An antibody Fv against a P-II family nitrogen regulator

The site on this P-II family nitrogen regulator from Eubacteriaceae poses a mixed chemical problem. Its helices and adjoining loops set aromatic rings beside acidic and basic side chains, and burying such a surface takes both kinds out of water. All the structures and shifts in binding described here are computed, not measured.

Target: MKFSRVEIVTDNAKLETLLSAVGQYGISGITVYQVLGCGVQYGSKEYEGESKKTPTLLPKQVAMVVMPTDQVDAFLKFVSEELYTGHIGDGKIFVSDIQEIMRVRTGEVGIEALEPQKH

Starting Fv: VH: EVQLVESGGGLVQPGGSLRLSCAASGFTISDYAMTWVRQAPGKGLEWVSVIWGNGSTNYADSVKGRFTISRHNSKNTLFLQMNSLRAEDTAVYYCARIQLLNRFDVWGQGTTVTVSS VL: DIQMTQSPSSLSASVGDRVTITCRASQSIRSRLNWYQQKPGKAPKLLIFAADLLYTGAPSRFSGSGSGTDFTLTISSLQPEDFATYYCQQGVSDEAFTFGQGTKLEIK

A model of the two together, with the target as the first chain:
């Protein structure tokens, strides 16, 4: 089974919305980390002519989820429709291949490593 | 190998109660939203109830206050408690798994409930 | 509640035909429309989700299109095993789901 890592770079408000929405479906194993980032902002020629400044880094969040690759298209469509409507320069989503997943305590690999432990 | 199996259907008189079960295998029930859908004889599909992964629930207006959806995570089983049954509750009851975009991707084969005097 | 209306209620077609079934929502559901196939005595099966995404294992002759209120399921070359009843379902309301009334496809 192939796995993908999906990383969503967004602000706190969108992240909270995303977490609430996926929580309704029982999706877990989401890792959130704090970053500083800057976007590419094109759109005003007045500002281009006045001065150039060092890019400003702003606080952003990254939500990271690992999932089977055949679920990625549905997840991307869900995120796009729920969070990213009508705004230029809104957050980015990165999808990467994941070679292997292992639960350290048990040595389980693949999908079993993503599932909650059972008694 | 992902499978849902319903049980607990039968014949019951109006005003009676019945509890349906839905045993899941090949996946962990608490990782998904779970739902009940019914189909009266010769009729279309009618959604009944959902339990979301976070434990919240919703019901169709026609069953609200009479039916209770629940799950037992260690048994990997979904339940529907049906009280104050009426003739219009006669149907095949399916359980189904809900994925993102609210698609019902896995269905059981159904269990038949008949409410008749 | 969001009402889902399918048309036609039934149709007959021959093997090899291109078949189109429509579904209309009473208000915009964006792209949140799912299609199911149900054969007599069997549970429904998911075919298409989010208007145009083919479910894993569904035959590629099935396709979906539409957004907003008007949606279409198309079978490009009808096969004998496609005789069934087809249902649309809105996936936008987290409080109440609704299905269309169904379209029965009979094969001549």
């Amino acid at each position: 089974m192939k796995f993908s890592r999906v990383e969503i770079v967004t602000d706190n408000a969108k992240l909270e919305t995303l977490l609430s929405a996926v929580g309704q479906y029982g999706i877990s194993g989401i890792t959130v980390y704090q970053v500083l980032g800057c976007g590419v902002q094109y759109g005003s020629k007045e500002y281009e002519g006045e001065s150039k400044k060092t890019p400003t880094l702003l606080p952003k969040q990254v939500a990271m989820v690992v999932m089977p690759t055949d679920q990625v298209d549905a997840f991307l469509k869900f995120v796009s429709e729920e969070l990213y409507t009508g705004h230029i320069g809104d957050g980015k989503i990165f999808v990467s291949d994941i070679q292997e997943i292992m639960r350290v305590r048990t040595g389980e690999v693949g999908i079993e490593a993503l599932e909650p432990q059972k008694h | 190998e992902v499978q849902l199996v319903e049980s607990g259907g039968g014949l019951v008189q109006p005003g009676g109660s019945l509890r349906l079960s839905c045993a899941a295998s090949g996946f962990t029930i608490s990782d998904y939203a779970m739902t009940w859908v019914r189909q009266a004889p010769g009729k279309g599909l009618e959604w009944v109830s959902v339990i979301w992964g976070n434990g919240s629930t919703n019901y169709a207006d026609s069953v609200k206050g009479r039916f209770t959806i629940s799950r037992h995570n260690s048994k990997n089983t979904l339940f529907l408690q049906m009280n104050s049954l009426r003739a219009e509750d006669t149907a095949v009851y399916y359980c189904a798994r809900i994925q993102l975009l609210n698609r019902f991707d896995v269905w059981g084969q159904g269990t038949t409930v008949t409410v008749s005097s | 509640d969001i009402q889902m209306t399918q048309s036609p209620s039934s149709l007959s077609a021959s093997v090899g035909d291109r078949v189109t079934i429509t579904c209309r929502a009473s208000q915009s559901i964006r792209s949140r429309l799912n299609w199911y196939q149900q054969k007599p005595g069997k549970a429904p099966k998911l075919l298409i989700f989010a208007a145009d995404l083919l479910y894993t294992g569904a035959p590629s002759r099935f396709s979906g299109s539409g957004s907003g209120t008007d949606f279409t399921l198309t079978i490009s070359s009808l096969q004998p095993e496609d005789f069934a009843t087809y249902y649309c379902q809105q996936g936008v309301s987290d409080e109440a789901f609704t299905f269309g009334q169904g379209t029965k496809l009979e094969i001549k």

H: and L: mark the antibody's heavy and light chains, and unprefixed residues belong to the target. Numbering is sequential along each chain. The starting Fv is the first lead.

Design 1. Together, H:S30A and H:L100H make the predicted binding far worse, and no reliable pose emerges. H:Ser30 in CDR-H1 only grazes Gly26, whereas H:Leu100 in CDR-H3 nestles against Tyr25, Ile27, Phe75 and Phe78. Histidine may be too poorly hydrophobic for that pocket, though the two changes cannot be separated.

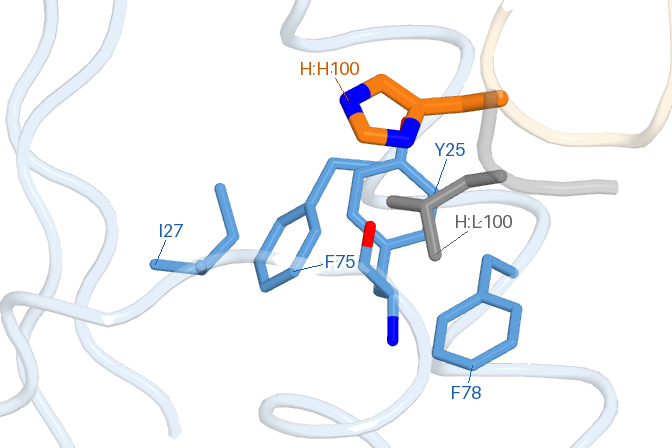
H:L100H beside Tyr25, Ile27, Phe75 and Phe78, with the old side chain gray, the new one orange and target residues blue. Dashes in these pictures mark polar contacts in a single prediction; some don't hold up in repeat predictions, and the text doesn't count them.

Design 2. The model suggests that L:S31N with L:F49Y severely hinders recognition. In the current lead, L:Ser31 of CDR-L1 hydrogen-bonds to Glu81 and the framework residue L:Phe49 rests on Ala74. Both replacements are larger and could crowd the helix, but the variant has no credible placement in which to check.

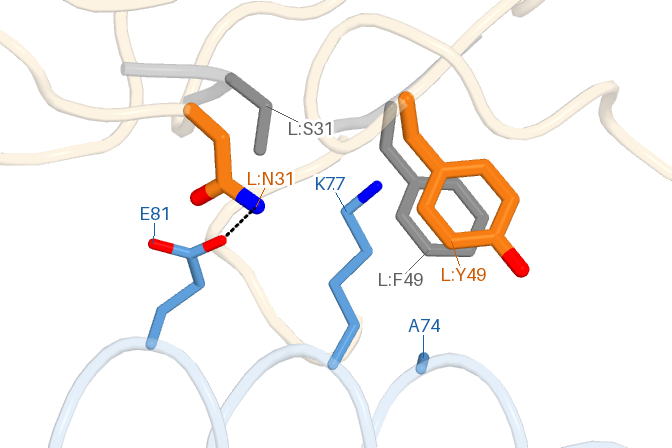
L:S31N and L:F49Y with Ala74, Lys77 and Glu81.

Design 3. With H:L100I and L:A50L, the complex is probably much looser, and its geometry is again uncertain. L:Ala50 in CDR-L2 lies against Lys77 and hydrogen-bonds to it through the backbone, so leucine may not fit there. Isoleucine keeps the pocket residue hydrophobic but moves its branch point. This pair alone cannot assign blame.

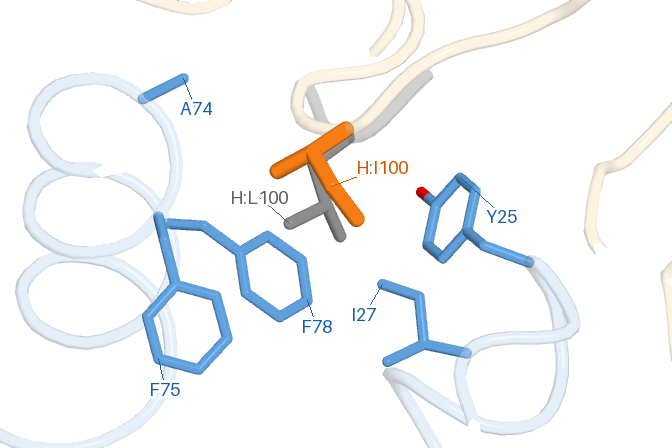
H:L100I laid onto the earlier design's pose, among Tyr25, Ile27, Ala74, Phe75 and Phe78.

Design 4. Consider H:D31Q, which improves predicted binding and becomes the current lead. The longer, neutral glutamine in CDR-H1 leans on Pro116, as the aspartate does. Elsewhere, L:Leu53 gains contact with Lys77, while H:Tyr32 loses its backbone hydrogen bond to Tyr25. These contacts do not clearly explain the gain.

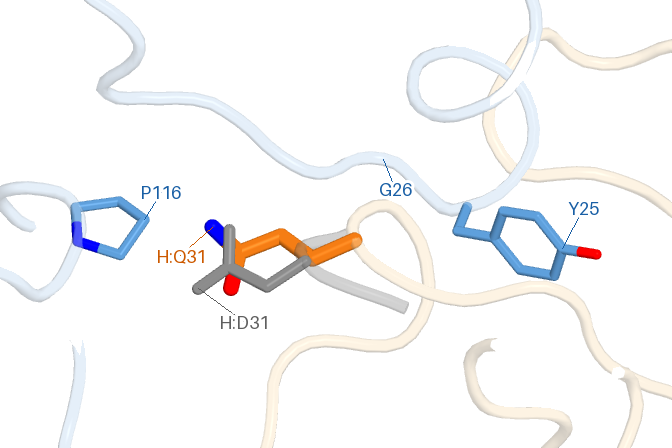
H:D31Q near Tyr25, Gly26 and Pro116.

Design 5. The L:R32F variant is expected to be far less able to bind. L:Arg32 in CDR-L1 forms salt bridges with both Glu81 and Glu82, and a phenyl ring can pair with neither. No dependable pose remains, plausibly because the two carboxylates lose a shared counter-charge.

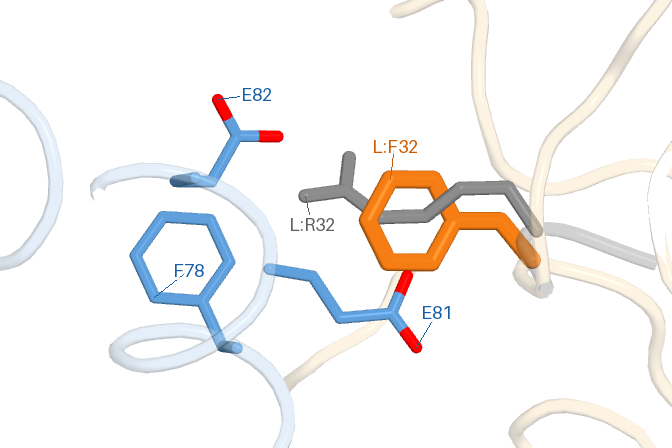
L:R32F facing Phe78, Glu81 and Glu82.

Design 6. After H:G53Y and H:N54T, the computed affinity is higher, and both CDR-H2 changes are carried forward. H:Tyr53 keeps the glycine's backbone hydrogen bond to Gln24 and adds packing over Gln24, Tyr25 and Gly26. H:Thr54, like the asparagine, merely brushes Gly23 and Gln24. Further off, L:Arg30 gains a salt bridge to Glu82, L:Arg32 meets Phe78 and L:Leu53 reaches Asp73. The new ring is an appealing explanation, but the gain belongs to the pair.

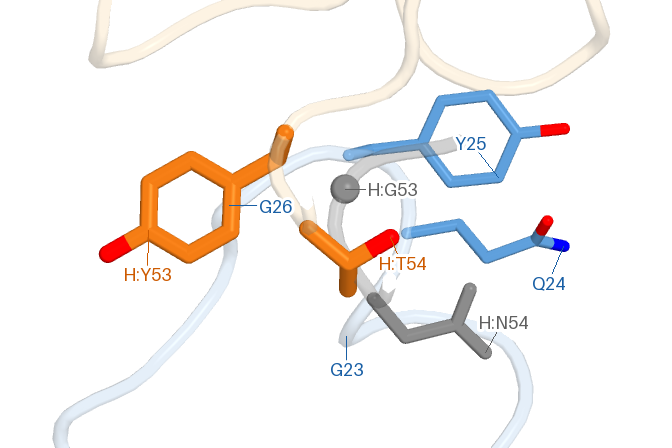
H:G53Y and H:N54T along Gly23, Gln24, Tyr25 and Gly26.

Design 7. Combining H:L101G with L:D94S makes the modelled binding far worse. H:Leu101 in CDR-H3 covers Ala74 and Phe78, while glycine scarcely reaches Tyr25 and Phe78. In CDR-L3, L:Asp94 hydrogen-bonds to Tyr25, but serine holds no lasting contact. The pose shifts and the bridge from L:Arg30 to Glu82 breaks. Lost hydrophobic cover, the lost hydrogen bond or both could be responsible.

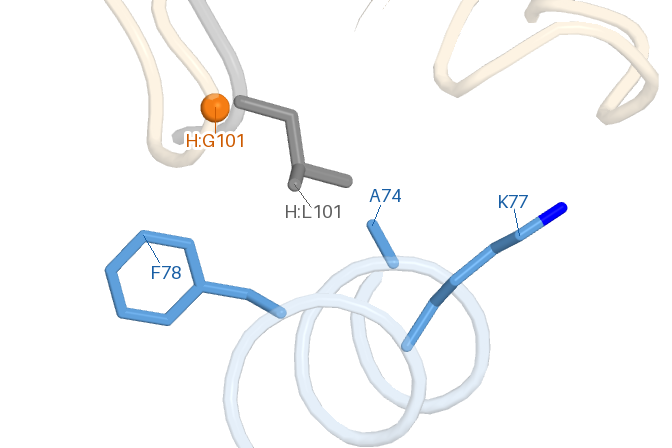
H:L101G beside Ala74, Lys77 and Phe78.

Design 8. The calculation suggests that H:Y32N with L:V92N enhances recognition, giving a new current lead. H:Tyr32 in CDR-H1 has no persistent contact by this stage, and asparagine only skims Tyr25. Position L:92 in CDR-L3 makes no stable contact with either side chain. The interface offers no evident reason for the improvement.

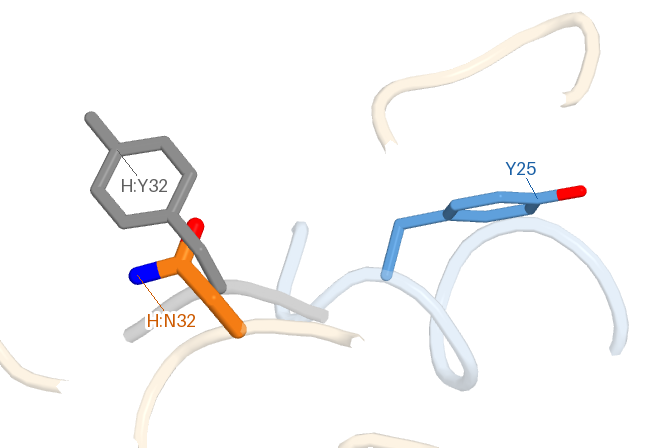
H:Y32N next to Tyr25.

Design 9. The pair H:S56D and H:L100I is probably indistinguishable from the current lead, which stays. Neither serine nor aspartate at H:56 in CDR-H2 engages the target steadily. H:Ile100 keeps Tyr25, Phe75 and Phe78 and trades Ile27 for Ala74, apparently an even exchange of nonpolar surface.

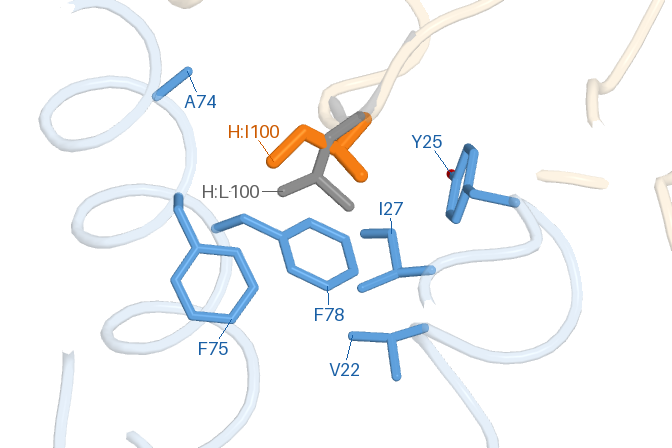
H:L100I among Val22, Tyr25, Ile27, Ala74, Phe75 and Phe78.

Design 10. Next come H:L100I and L:S93N, which leave predicted binding much as it is and are not kept. Isoleucine here retains all the leucine's partners and adds Ala74. Position L:93 in CDR-L3 has no sustained contact before or after, so the swap may simply go unnoticed by the target.

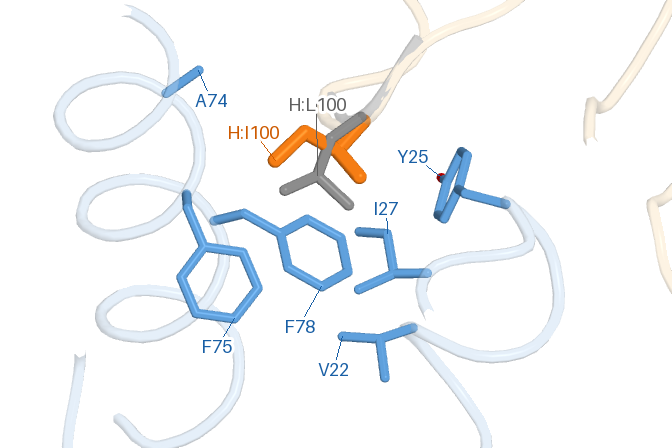
H:L100I with Tyr25, Ile27, Ala74, Phe75 and Phe78.

Design 11. The double reversion H:Q31D and H:T54N is expected to bind about as well as the current lead, which is retained. H:Asp31 exchanges packing on Pro116 for a salt bridge to Lys118, and H:Asn54 gives up threonine's faint touch on Gly23 and Gln24. Glutamine is therefore not essential in this background, perhaps because the bridge compensates. The result also hints that H:Tyr53 matters more than its neighbour.

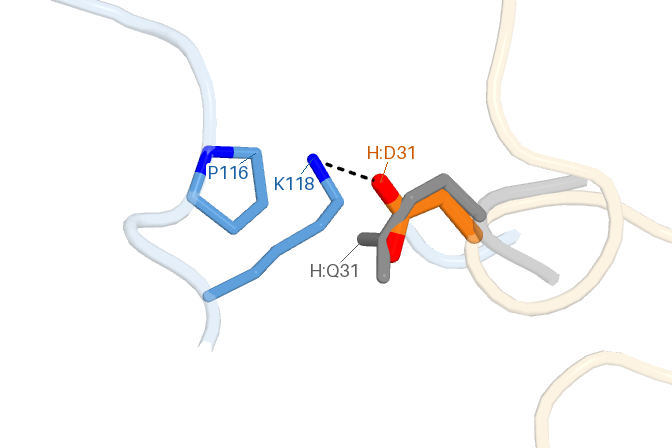
H:Q31D with Pro116 and Lys118.

Design 12. After L:D52Y, the predicted affinity is far lower and the model cannot settle on a pose. L:Asp52 in CDR-L2 forms a salt bridge with Lys77. Tyrosine removes the negative charge and adds bulk, likely leaving the lysine without a suitable partner.

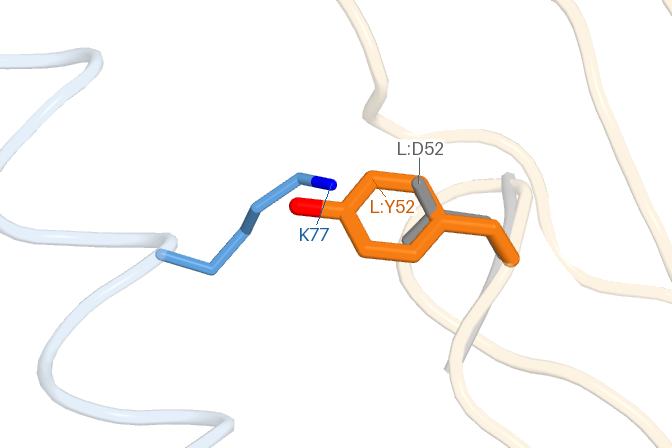
L:D52Y laid onto the earlier design's pose, beside Lys77.

Design 13. On its own, H:L100I makes no real difference to computed binding and is not adopted. Isoleucine again contacts Tyr25, Ile27, Phe75 and Phe78, plus Ala74, so the pocket seems to accept either isomer. That points to L:A50L as the likelier problem in design 3, although the background has since changed.

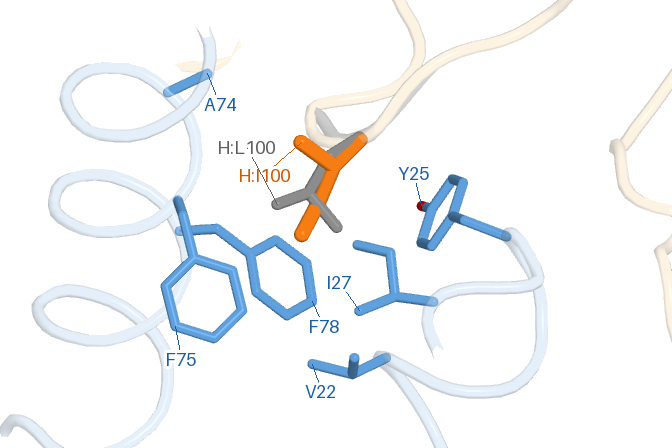
H:L100I against Val22, Tyr25, Ile27, Ala74, Phe75 and Phe78.

Design 14. The model suggests that H:L100Y has little effect on recognition, and the current lead stands. Tyrosine keeps the leucine's partners and adds Ala74. Around it, L:Arg30 trades its Glu82 bridge for a hydrogen bond to the Glu81 backbone, and L:Leu53 gains Ala74. Meanwhile H:Gln31 leaves Pro116 and L:Arg32 leaves Phe78. The ring seems to be accommodated by small adjustments, so size alone is unlikely to explain design 1.

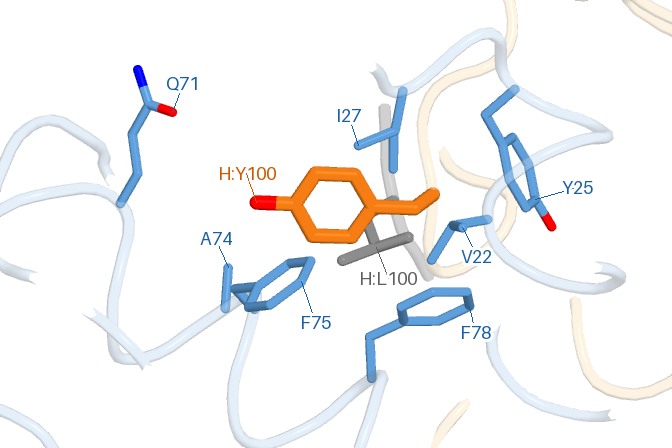
H:L100Y among Tyr25, Ile27, Gln71, Ala74, Phe75 and Phe78.

The best overall is design 8, carrying H:D31Q, H:Y32N, H:G53Y, H:N54T and L:V92N. It is predicted to bind far better than the starting Fv, with a confidently modelled interface.

Final Fv: VH: EVQLVESGGGLVQPGGSLRLSCAASGFTISQNAMTWVRQAPGKGLEWVSVIWYTGSTNYADSVKGRFTISRHNSKNTLFLQMNSLRAEDTAVYYCARIQLLNRFDVWGQGTTVTVSS VL: DIQMTQSPSSLSASVGDRVTITCRASQSIRSRLNWYQQKPGKAPKLLIFAADLLYTGAPSRFSGSGSGTDFTLTISSLQPEDFATYYCQQGNSDEAFTFGQGTKLEIK

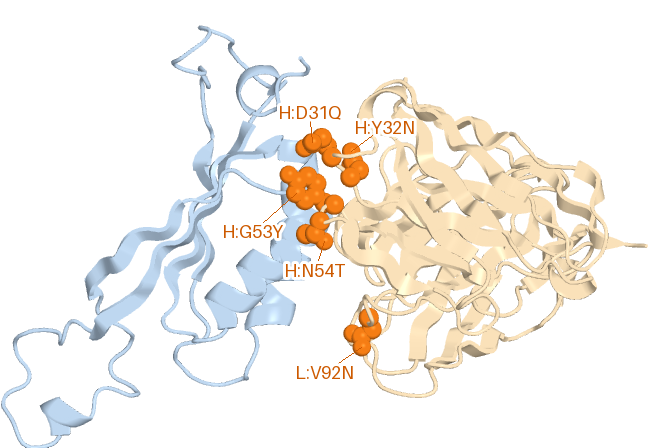
The final complex, with the target pale blue, the binder pale orange and side chains that differ from the start as orange spheres.

The predictions favor a hydrophobic core flanked by matched charges. The pocket formed by Tyr25, Ile27, Phe75 and Phe78 takes leucine, isoleucine or tyrosine at H:100, with H:Leu101 covering Ala74 and Phe78. Tyr25 is further enclosed by H:Trp52, H:Ile98 and H:Asn102, none of them varied, and by H:Tyr53, whose ring accompanies a predicted gain. Position H:31 accommodates glutamine against Pro116 or aspartate against Lys118.

On the light chain, the clearest preferences are a positive L:Arg32 for Glu81 and Glu82 and a negative L:Asp52 for Lys77, so avoid aromatic replacements at either. On the weaker evidence of paired changes, the predictions also favor small residues at L:31 and L:50, keeping L:Phe49 and L:Asp94, and avoiding histidine at H:100 and glycine at H:101.